Swaps in a Minibinder Directed at a MafI Family Immunity Protein

The target is a MafI family immunity protein from an unclassified Streptomyces, or possibly one domain of it. The site is largely helical, with adjoining loops, and mixes aromatic and charged side chains. All structures and effects on binding described here come from prediction, and none from laboratory measurement.

Target sequence: MAGTPEALLYATARDIGRRRAEEGGPVGSMASVLRSLENDEAEAALDDLAHMIEYFRIPVHPAEYDRLVAVATALDSLDVLLEIGVDRFVDHRRPASGPAATLDPDARVKD

Starting binder, 90 residues: PSEEEEKEIEYYLDIFLKLRKMSEEELEILYQIIKKNPKVSEKKLKKVAHMIKVSKNFDEEEIIEMIKNMDEEDKKIANLFLALYKEKFQ

Here is the predicted structure of the unmutated complex.
């Protein structure tokens, strides 16, 4: 279960959503992604998550992006991720997730 | 934000609050009508249709945040959806 694309997507979406909530952002959209995964709709959930990253300009860690690419590849949906251009929101100024990743208070992707 | 920006945001918020009430069937009907217009980018049309669909799950603050990040083409397409919605379903 932990090695499935669904499980990887769930963990990634949860991490992104938790970080957004910690920054005081609204969380309804991320809860929707998690509900789609609970309903076994992984392709729809990936599509929703990628669009929400774009709509809300949500910064993502490089490791999270790598996981999204792996999920998209496994689901034969890499075109969705690339068409939206989620790579634009990868925050290279922050290290991969973990306590050290919070040393930089500036989390914005575009300047 | 300026007073003008706040009024624009309120205008588009009203659009999404109204359009998100459409069923998926109603949204699909409008999508197919707009798709026939060769001046409308299909990529942008899909984006705005998706925004309407998923906004059912957004609180108002999230809709406002999404609106602030929309470009002029996105906004034009939202207005096309509204105009057709009024014609077909009101």
């Amino acid at each position: 279960m932990a090695g499935t694309p669904e499980a990887l997507l769930y963990a990634t979406a949860r991490d992104i959503g938790r970080r957004r909530a910690e920054e005081g952002g609204p969380v309804g959209s991320m809860a929707s992604v998690l509900r789609s995964l609970e309903n076994d709709e992984a392709e729809a959930a990936l599509d929703d998550l990628a669009h929400m990253i774009e709509y809300f300009r949500i910064p993502v860690h490089p490791a999270e992006y790598d996981r999204l690419v792996a999920v998209a590849t496994a689901l034969d949906s890499l075109d969705v991720l690339l068409e939206i251009g989620v790579d634009r929101f990868v925050d290279h100024r922050r290290p991969a997730s973990g306590p050290a990743a919070t040393l930089d208070p500036d989390a914005r992707v575009k300047d | 934000p300026s007073e003008e920006e706040e009024k624009e945001i309120e205008y588009y918020l009203d659009i999404f609050l109204k359009l998100r009430k459409m069923s998926e069937e109603e949204l699909e009907i409008l999508y197919q009508i707009i798709k026939k217009n060769p001046k409308v980018s299909e990529k942008k049309l899909k984006k705005v249709a998706h925004m309407i669909k998923v906004s059912k799950n957004f609180d108002e603050e999230e809709i406002i945040e999404m609106i602030k990040n929309m470009d002029e083409e996105d906004k034009k397409i939202a207005n096309l959806f509204l105009a057709l919605y009024k014609e077909k379903f009101q």

The binder meets the site through its third and fourth helices and the loop between them. Each design makes swaps in the working design, the best so far, and is compared with it. Target residues are marked as such; all others are the binder's.

The first design is Glu62Leu/Met66Leu, in the fourth helix. Glu62 lies against target Pro26, Gly28, Ser29 and Phe56, hydrogen bonding to the Gly28 and Ser29 positions, while Met66 rests on target Tyr55. The pair leaves predicted affinity about unchanged and is not kept. Leu62 retains the packing without the hydrogen bonds, and Leu66 also reaches target Phe56, so nonpolar contact may compensate for lost polar bonds.

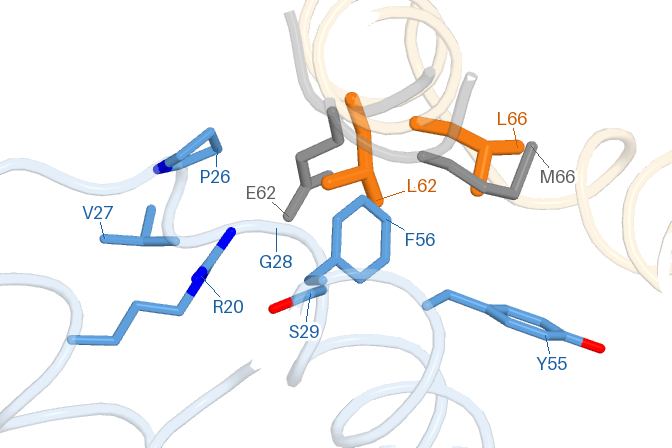
Glu62Leu/Met66Leu near target Pro26, Ser29, Tyr55 and Phe56, with old side chains gray, new ones orange and target residues blue. The close-ups each come from a single predicted structure, whose polar contacts are dashed; a bond that most other predictions lack is treated as absent in the text.

Glu61Ile/Glu62Gln changes the same Glu62 and its neighbour, which grazes target Pro26. By the model's reckoning, this variant is a weaker binder than the working design. It has no reliable placement on the target. Glutamine may suit the backbone bonds less well than a carboxylate, but the isoleucine could equally be responsible.

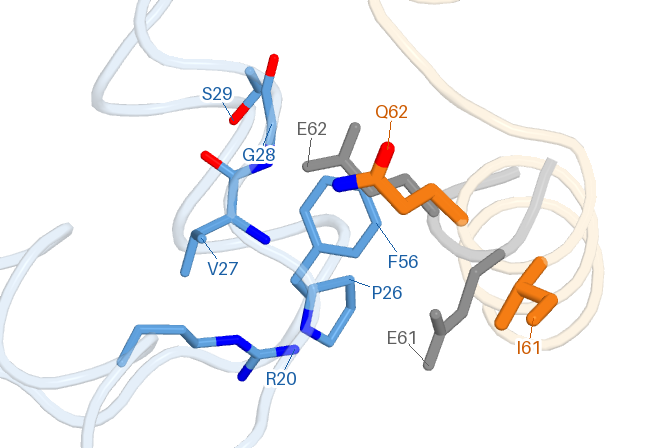
Glu61Ile/Glu62Gln near target Pro26, Gly28 and Ser29.

Lys43Tyr/Met66Val/Asn69Ala replaces a lysine bonded to the backbone of target Glu83, the methionine on target Tyr55, and an asparagine bonded to target Arg57 and the Tyr55 backbone. With these swaps, the predicted verdict is impairment. The binding mode becomes uncertain, perhaps because valine has less reach and the alanine side chain cannot hydrogen bond.

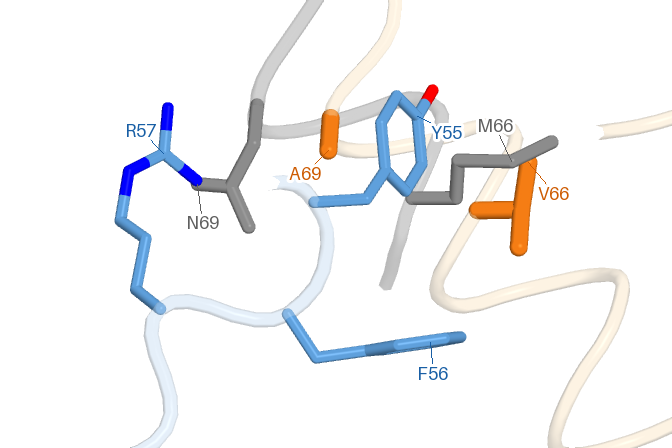
Met66Val and Asn69Ala near target Tyr55, Phe56 and Arg57.

Glu42Lys/His50Arg/Asp74Glu involves one interface residue, His50 of the third helix, which touches target His51 and hydrogen bonds to target Asp48 and Tyr55. The variant is predicted to bind about as strongly as the working design, which stays unchanged. Arg50 forms salt bridges with target Asp47 and Asp48, yet these bring no net gain, possibly because exposed charges are already well satisfied by water.

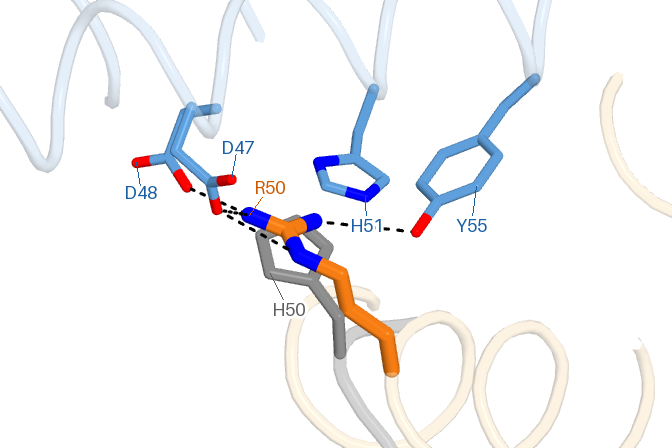
His50Arg near target Asp47, Asp48, His51 and Tyr55.

In Tyr31Lys/Glu42Leu/Val54Met, the first two positions lack steady target contact, and Val54, in the third helix, only brushes target Asp48, Met52 and Tyr55. The combination boosts predicted affinity and becomes the working design. Met54 settles against target Asp48 and Met52, and Met51 and Phe58 gain contacts with target Tyr55, although Asn69 loses a bond to target Arg57. The longer, flexible side chain plausibly fills a gap, but its share of the gain is not isolated.

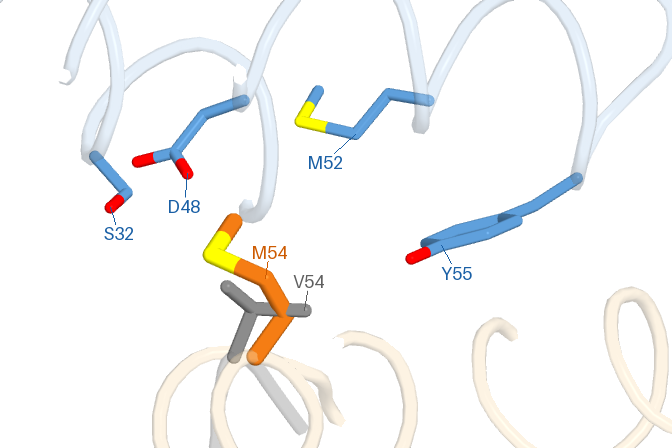
Val54Met near target Asp48, Met52 and Tyr55.

Asn57Lys alters the end of the third helix, where the asparagine touches and hydrogen bonds to target Ser32. The model rates this variant a stronger binder, and it is carried forward. Lys57 makes a salt bridge with target Asp48, which His50 releases, and Met54 now packs against target Tyr55. The gain belongs to this one swap, probably because lysine has the length and charge to engage the aspartate.

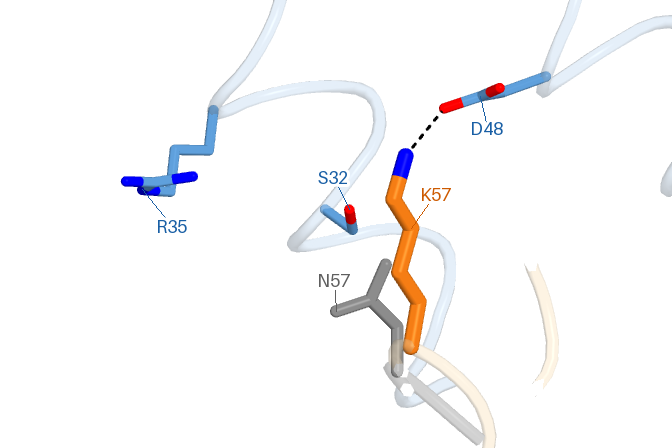
Asn57Lys near target Ser32, Arg35 and Asp48.

Lys47Tyr/Met54Lys/Glu62Asn changes Lys47, now only lightly touching target Glu54 and Tyr55, along with the packed Met54 and the hydrogen-bonded Glu62. The predicted result is severe impairment. No dependable complex emerges. Putting a charge beside target Met52 and shortening the side chain that reaches target Ser29 are both plausible costs.

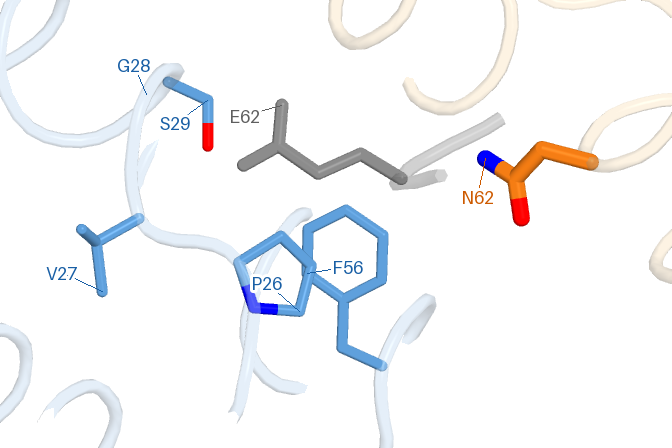
Glu62Asn, laid onto the earlier design's pose, near target Gly28, Ser29 and Phe56.

Met51Leu/Lys57Arg replaces a methionine lying on target Tyr55 and the lysine paired with target Asp48. This variant is expected to bind far less strongly than the working design. The model cannot place it with confidence. Both swaps preserve chemical class, which suggests that shape matters at one or both positions.

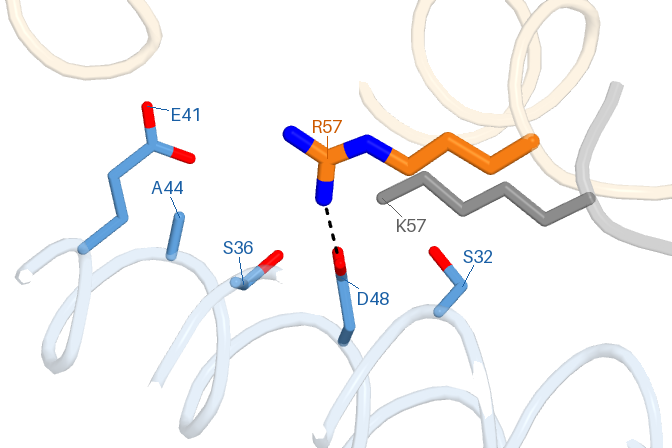
Lys57Arg near target Ser32, Glu41 and Asp48.

Lys43Pro/Lys47Arg/Lys57Pro changes three lysines of the third helix: one grazing target Glu83, one grazing target Glu54 and Tyr55, and the partner of target Asp48. The swaps badly compromise predicted affinity. No trustworthy pose remains. Proline lacks the amide hydrogen that a helix needs, so distortion may compound the loss of the charge at position 57.

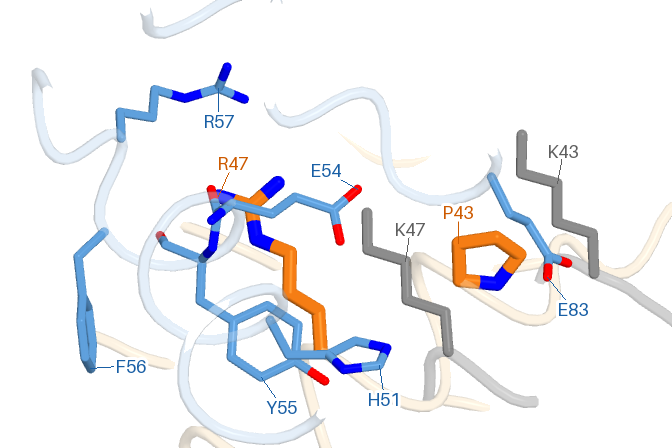
Lys43Pro and Lys47Arg, laid onto the earlier design's pose, near target Glu54, Tyr55 and Glu83.

Asp14Asn/Leu82Glu falls in the first and fifth helices, where neither residue has steady contact with the target. By the model's reckoning, the variant is a stronger binder, and it becomes the working design. The new residues also stay clear of the target, so contacts do not explain the gain.

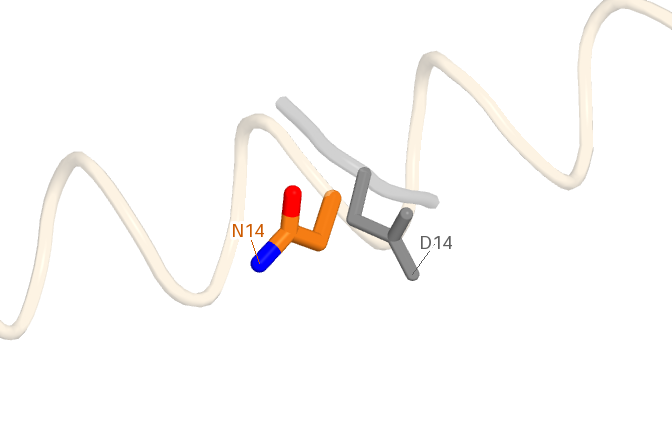
Asp14Asn, with no target residue close enough to be drawn.

Leu30Ile/Asp74Glu, in the second and fifth helices, likewise changes residues outside the interface. The computed verdict is improvement, and both swaps are kept. Neither reaches the target, but Lys47 regains a salt bridge with target Glu54 and packs on target Tyr55. A subtle adjustment of the fold is possible, though Asp74Glu earlier appeared in a design that gained nothing.

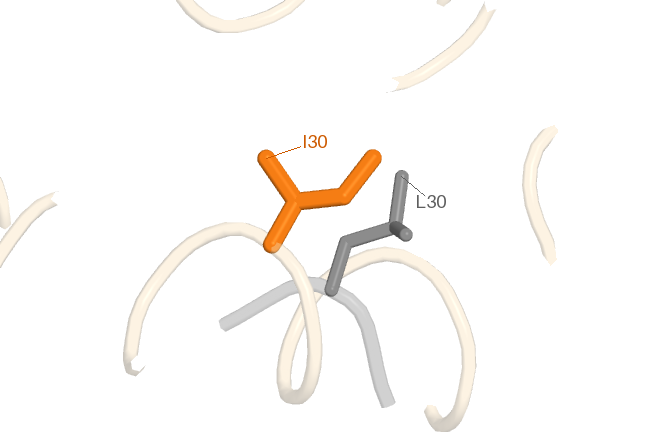
Leu30Ile, with no target residue near enough to be shown.

Lys43Leu/Lys46Leu/Glu61Asp replaces a lysine skimming target Glu83, another without steady contact, and a glutamate now resting on target Pro26. The variant is predicted to bind far less strongly than the working design. Its position on the target is unresolved. The modest original contacts hardly account for this, although losing two positive charges may matter against an acidic site.

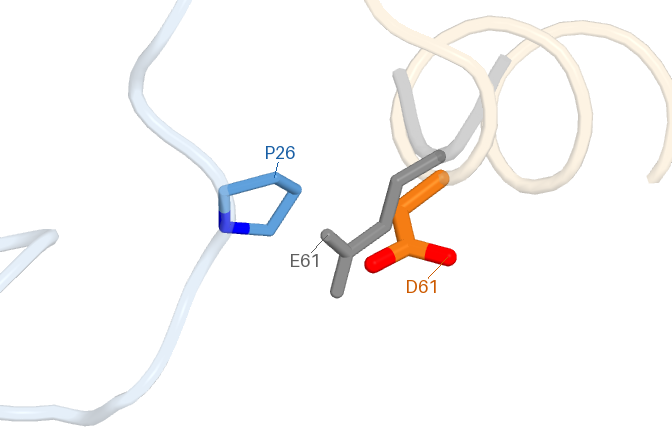
Glu61Asp near target Pro26.

Lys47Asp/His50Met/Glu61Ile changes the lysine paired with target Glu54, the histidine on target His51 and the glutamate on target Pro26. Together they sharply reduce predicted affinity. Met50 keeps its contact, Ile61 loses its own, and Asp47 sets a negative charge close to target Glu54. Repulsion in place of a salt bridge is a likely contributor.

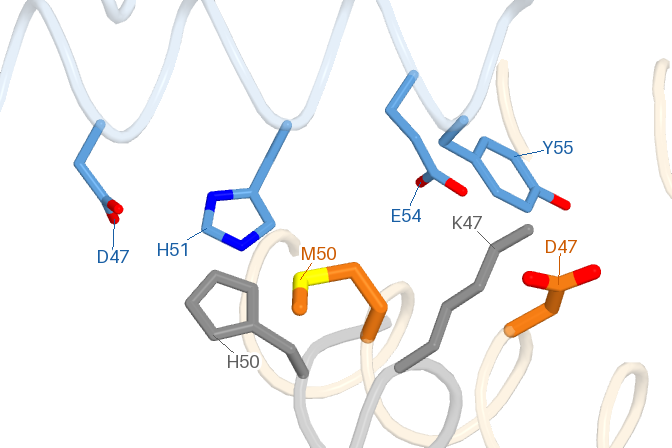
Lys47Asp and His50Met near target His51, Glu54 and Tyr55.

Lys47Tyr/Glu62Lys alters both the partner of target Glu54 and the glutamate bonded to target Gly28 and Ser29. The model judges it a much weaker binder than the working design. It yields no convincing arrangement. Tyrosine cannot make the salt bridge, and lysine cannot accept hydrogen bonds from backbone amides, so either may contribute.

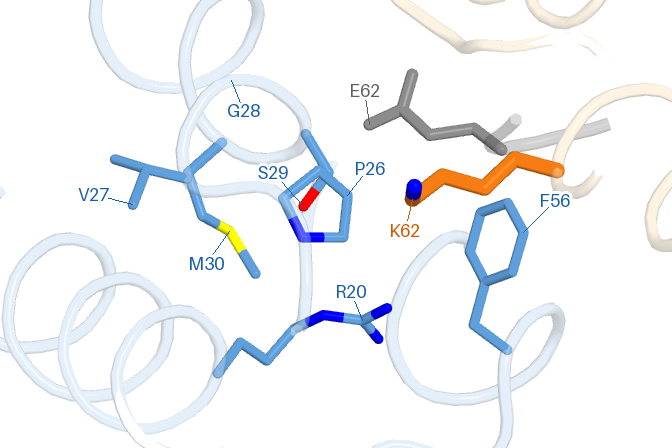
Glu62Lys near target Arg20, Gly28, Ser29 and Phe56.

Phe58Leu/Asp59Leu lies in the connecting loop, where Phe58 nestles among target Ser29, Met52, Tyr55 and Phe56, and Asp59 just reaches target Gly28. The predicted verdict is marked impairment. Leu58 keeps only target Phe56, while Leu59 packs on target Gly28. The smaller side chain probably underfills the space that the ring occupied, though the neighbouring swap may also disturb the loop.

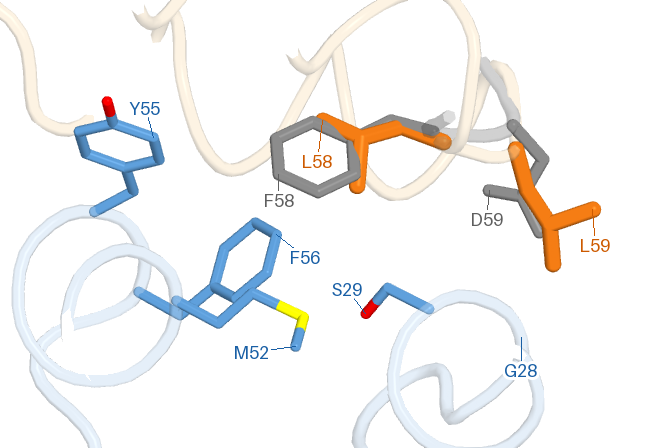
Phe58Leu/Asp59Leu near target Gly28, Met52, Tyr55 and Phe56.

Lys47His/Met51Leu changes two residues that lie on target Tyr55, the lysine also pairing with target Glu54. The variant is expected to bind much less strongly. No secure pose is found. Histidine is shorter and mostly neutral, and since both designs containing Leu51 fare poorly, the unbranched methionine may fit the tyrosine better.

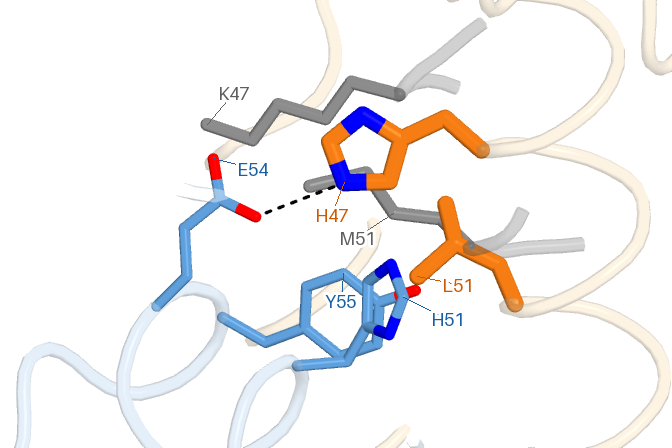
Lys47His/Met51Leu near target His51, Glu54 and Tyr55.

Lys47Tyr/Asp59Thr/Glu62Ile replaces the same lysine, the aspartate grazing target Gly28 and the glutamate bonded to target Ser29. The swaps greatly compromise predicted affinity. The complex is again poorly defined. Leucine at position 62 was tolerated in an earlier background, so lost hydrogen bonds are an incomplete explanation; isoleucine's branching near the backbone or the missing Lys47 may matter.

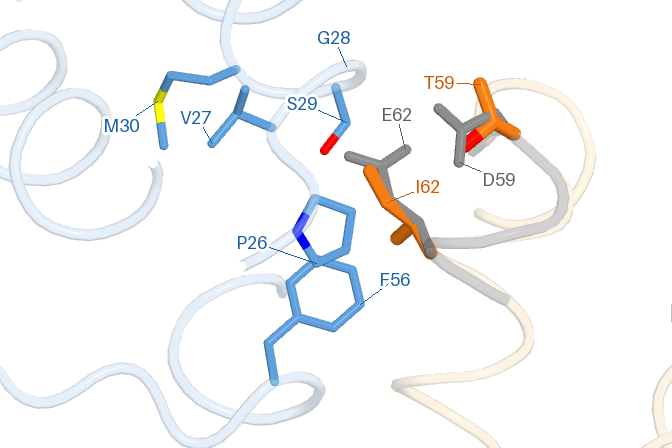
Asp59Thr and Glu62Ile, laid onto the earlier design's pose, near target Pro26, Gly28 and Ser29.

Ser2Pro/Leu13Tyr/Lys57Gln combines two positions away from the interface with the lysine that packs and pairs with target Asp48. By the model's reckoning, this is a far weaker binder than the working design. None of the new residues holds a target contact. The loss fits the earlier advantage of lysine over a neutral amide at position 57, although the distant swaps could affect the fold.

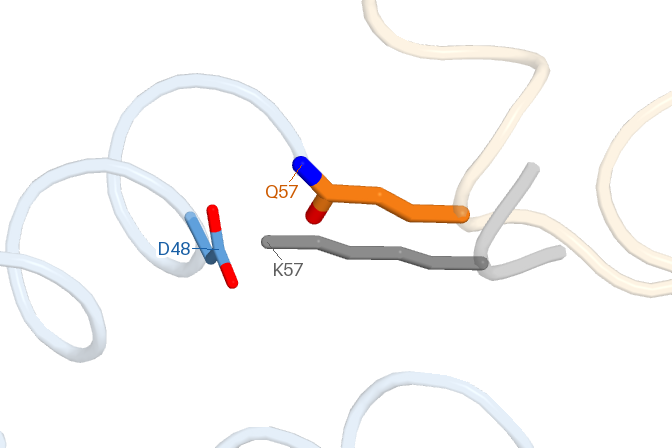
Lys57Gln near target Asp48.

Glu62Arg/Asn69Phe changes the glutamate at target Gly28 and Ser29 and the asparagine bonded to target Tyr55 and Arg57. The computed verdict is heavy impairment. No credible placement results. Both replacements are bulkier, and arginine brings positive charge toward target Arg20, so crowding and repulsion are possible causes.

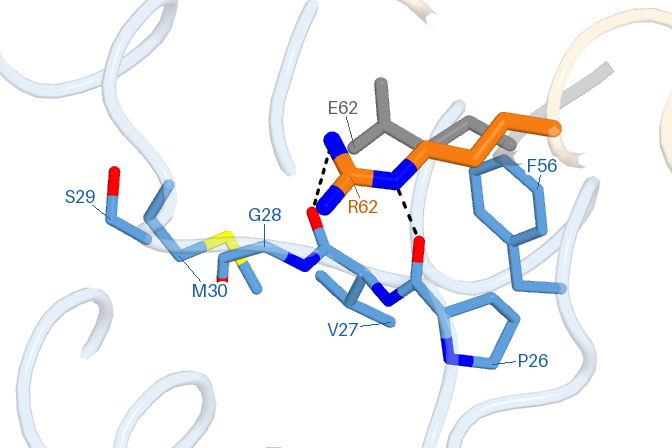
Glu62Arg near target Arg20, Gly28, Ser29 and Phe56.

The best design overall carries Asp14Asn/Leu30Ile/Tyr31Lys/Glu42Leu/Val54Met/Asn57Lys/Asp74Glu/Leu82Glu. It is predicted to bind far better than the start, with a confidently modelled interface.

Final sequence: PSEEEEKEIEYYLNIFLKLRKMSEEELEIIKQIIKKNPKVSLKKLKKVAHMIKMSKKFDEEEIIEMIKNMDEEEKKIANLFEALYKEKFQ

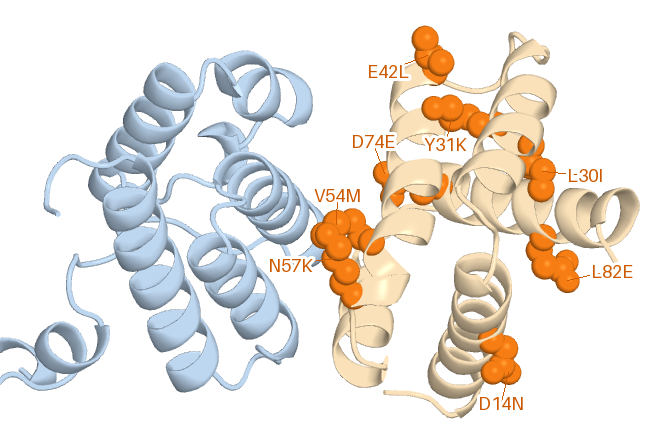
The final complex, with the target pale blue, the binder pale orange and side chains that differ from the start as orange spheres.

The predictions favor a nonpolar centre around target Met52, Tyr55 and Phe56, with an aromatic ring at binder position 58 and flexible methionines at 51, 54 and 66. Beside it they favor lysines at 57 and 47, facing target Asp48 and Glu54, with the clearest evidence for Lys57. Glu62 caps the target backbone at Gly28 and Ser29, although leucine is tolerated there alongside Leu66. Asn69 bonds to the backbone of target Tyr55, and Glu65, which no design varies, pairs with target Arg20.

The predictions disfavor an acid at position 47, a base at 62, a smaller side chain at 58, loss of Lys57 and prolines in the third helix. These warnings all come from combined swaps, so they identify likely liabilities without assigning individual costs.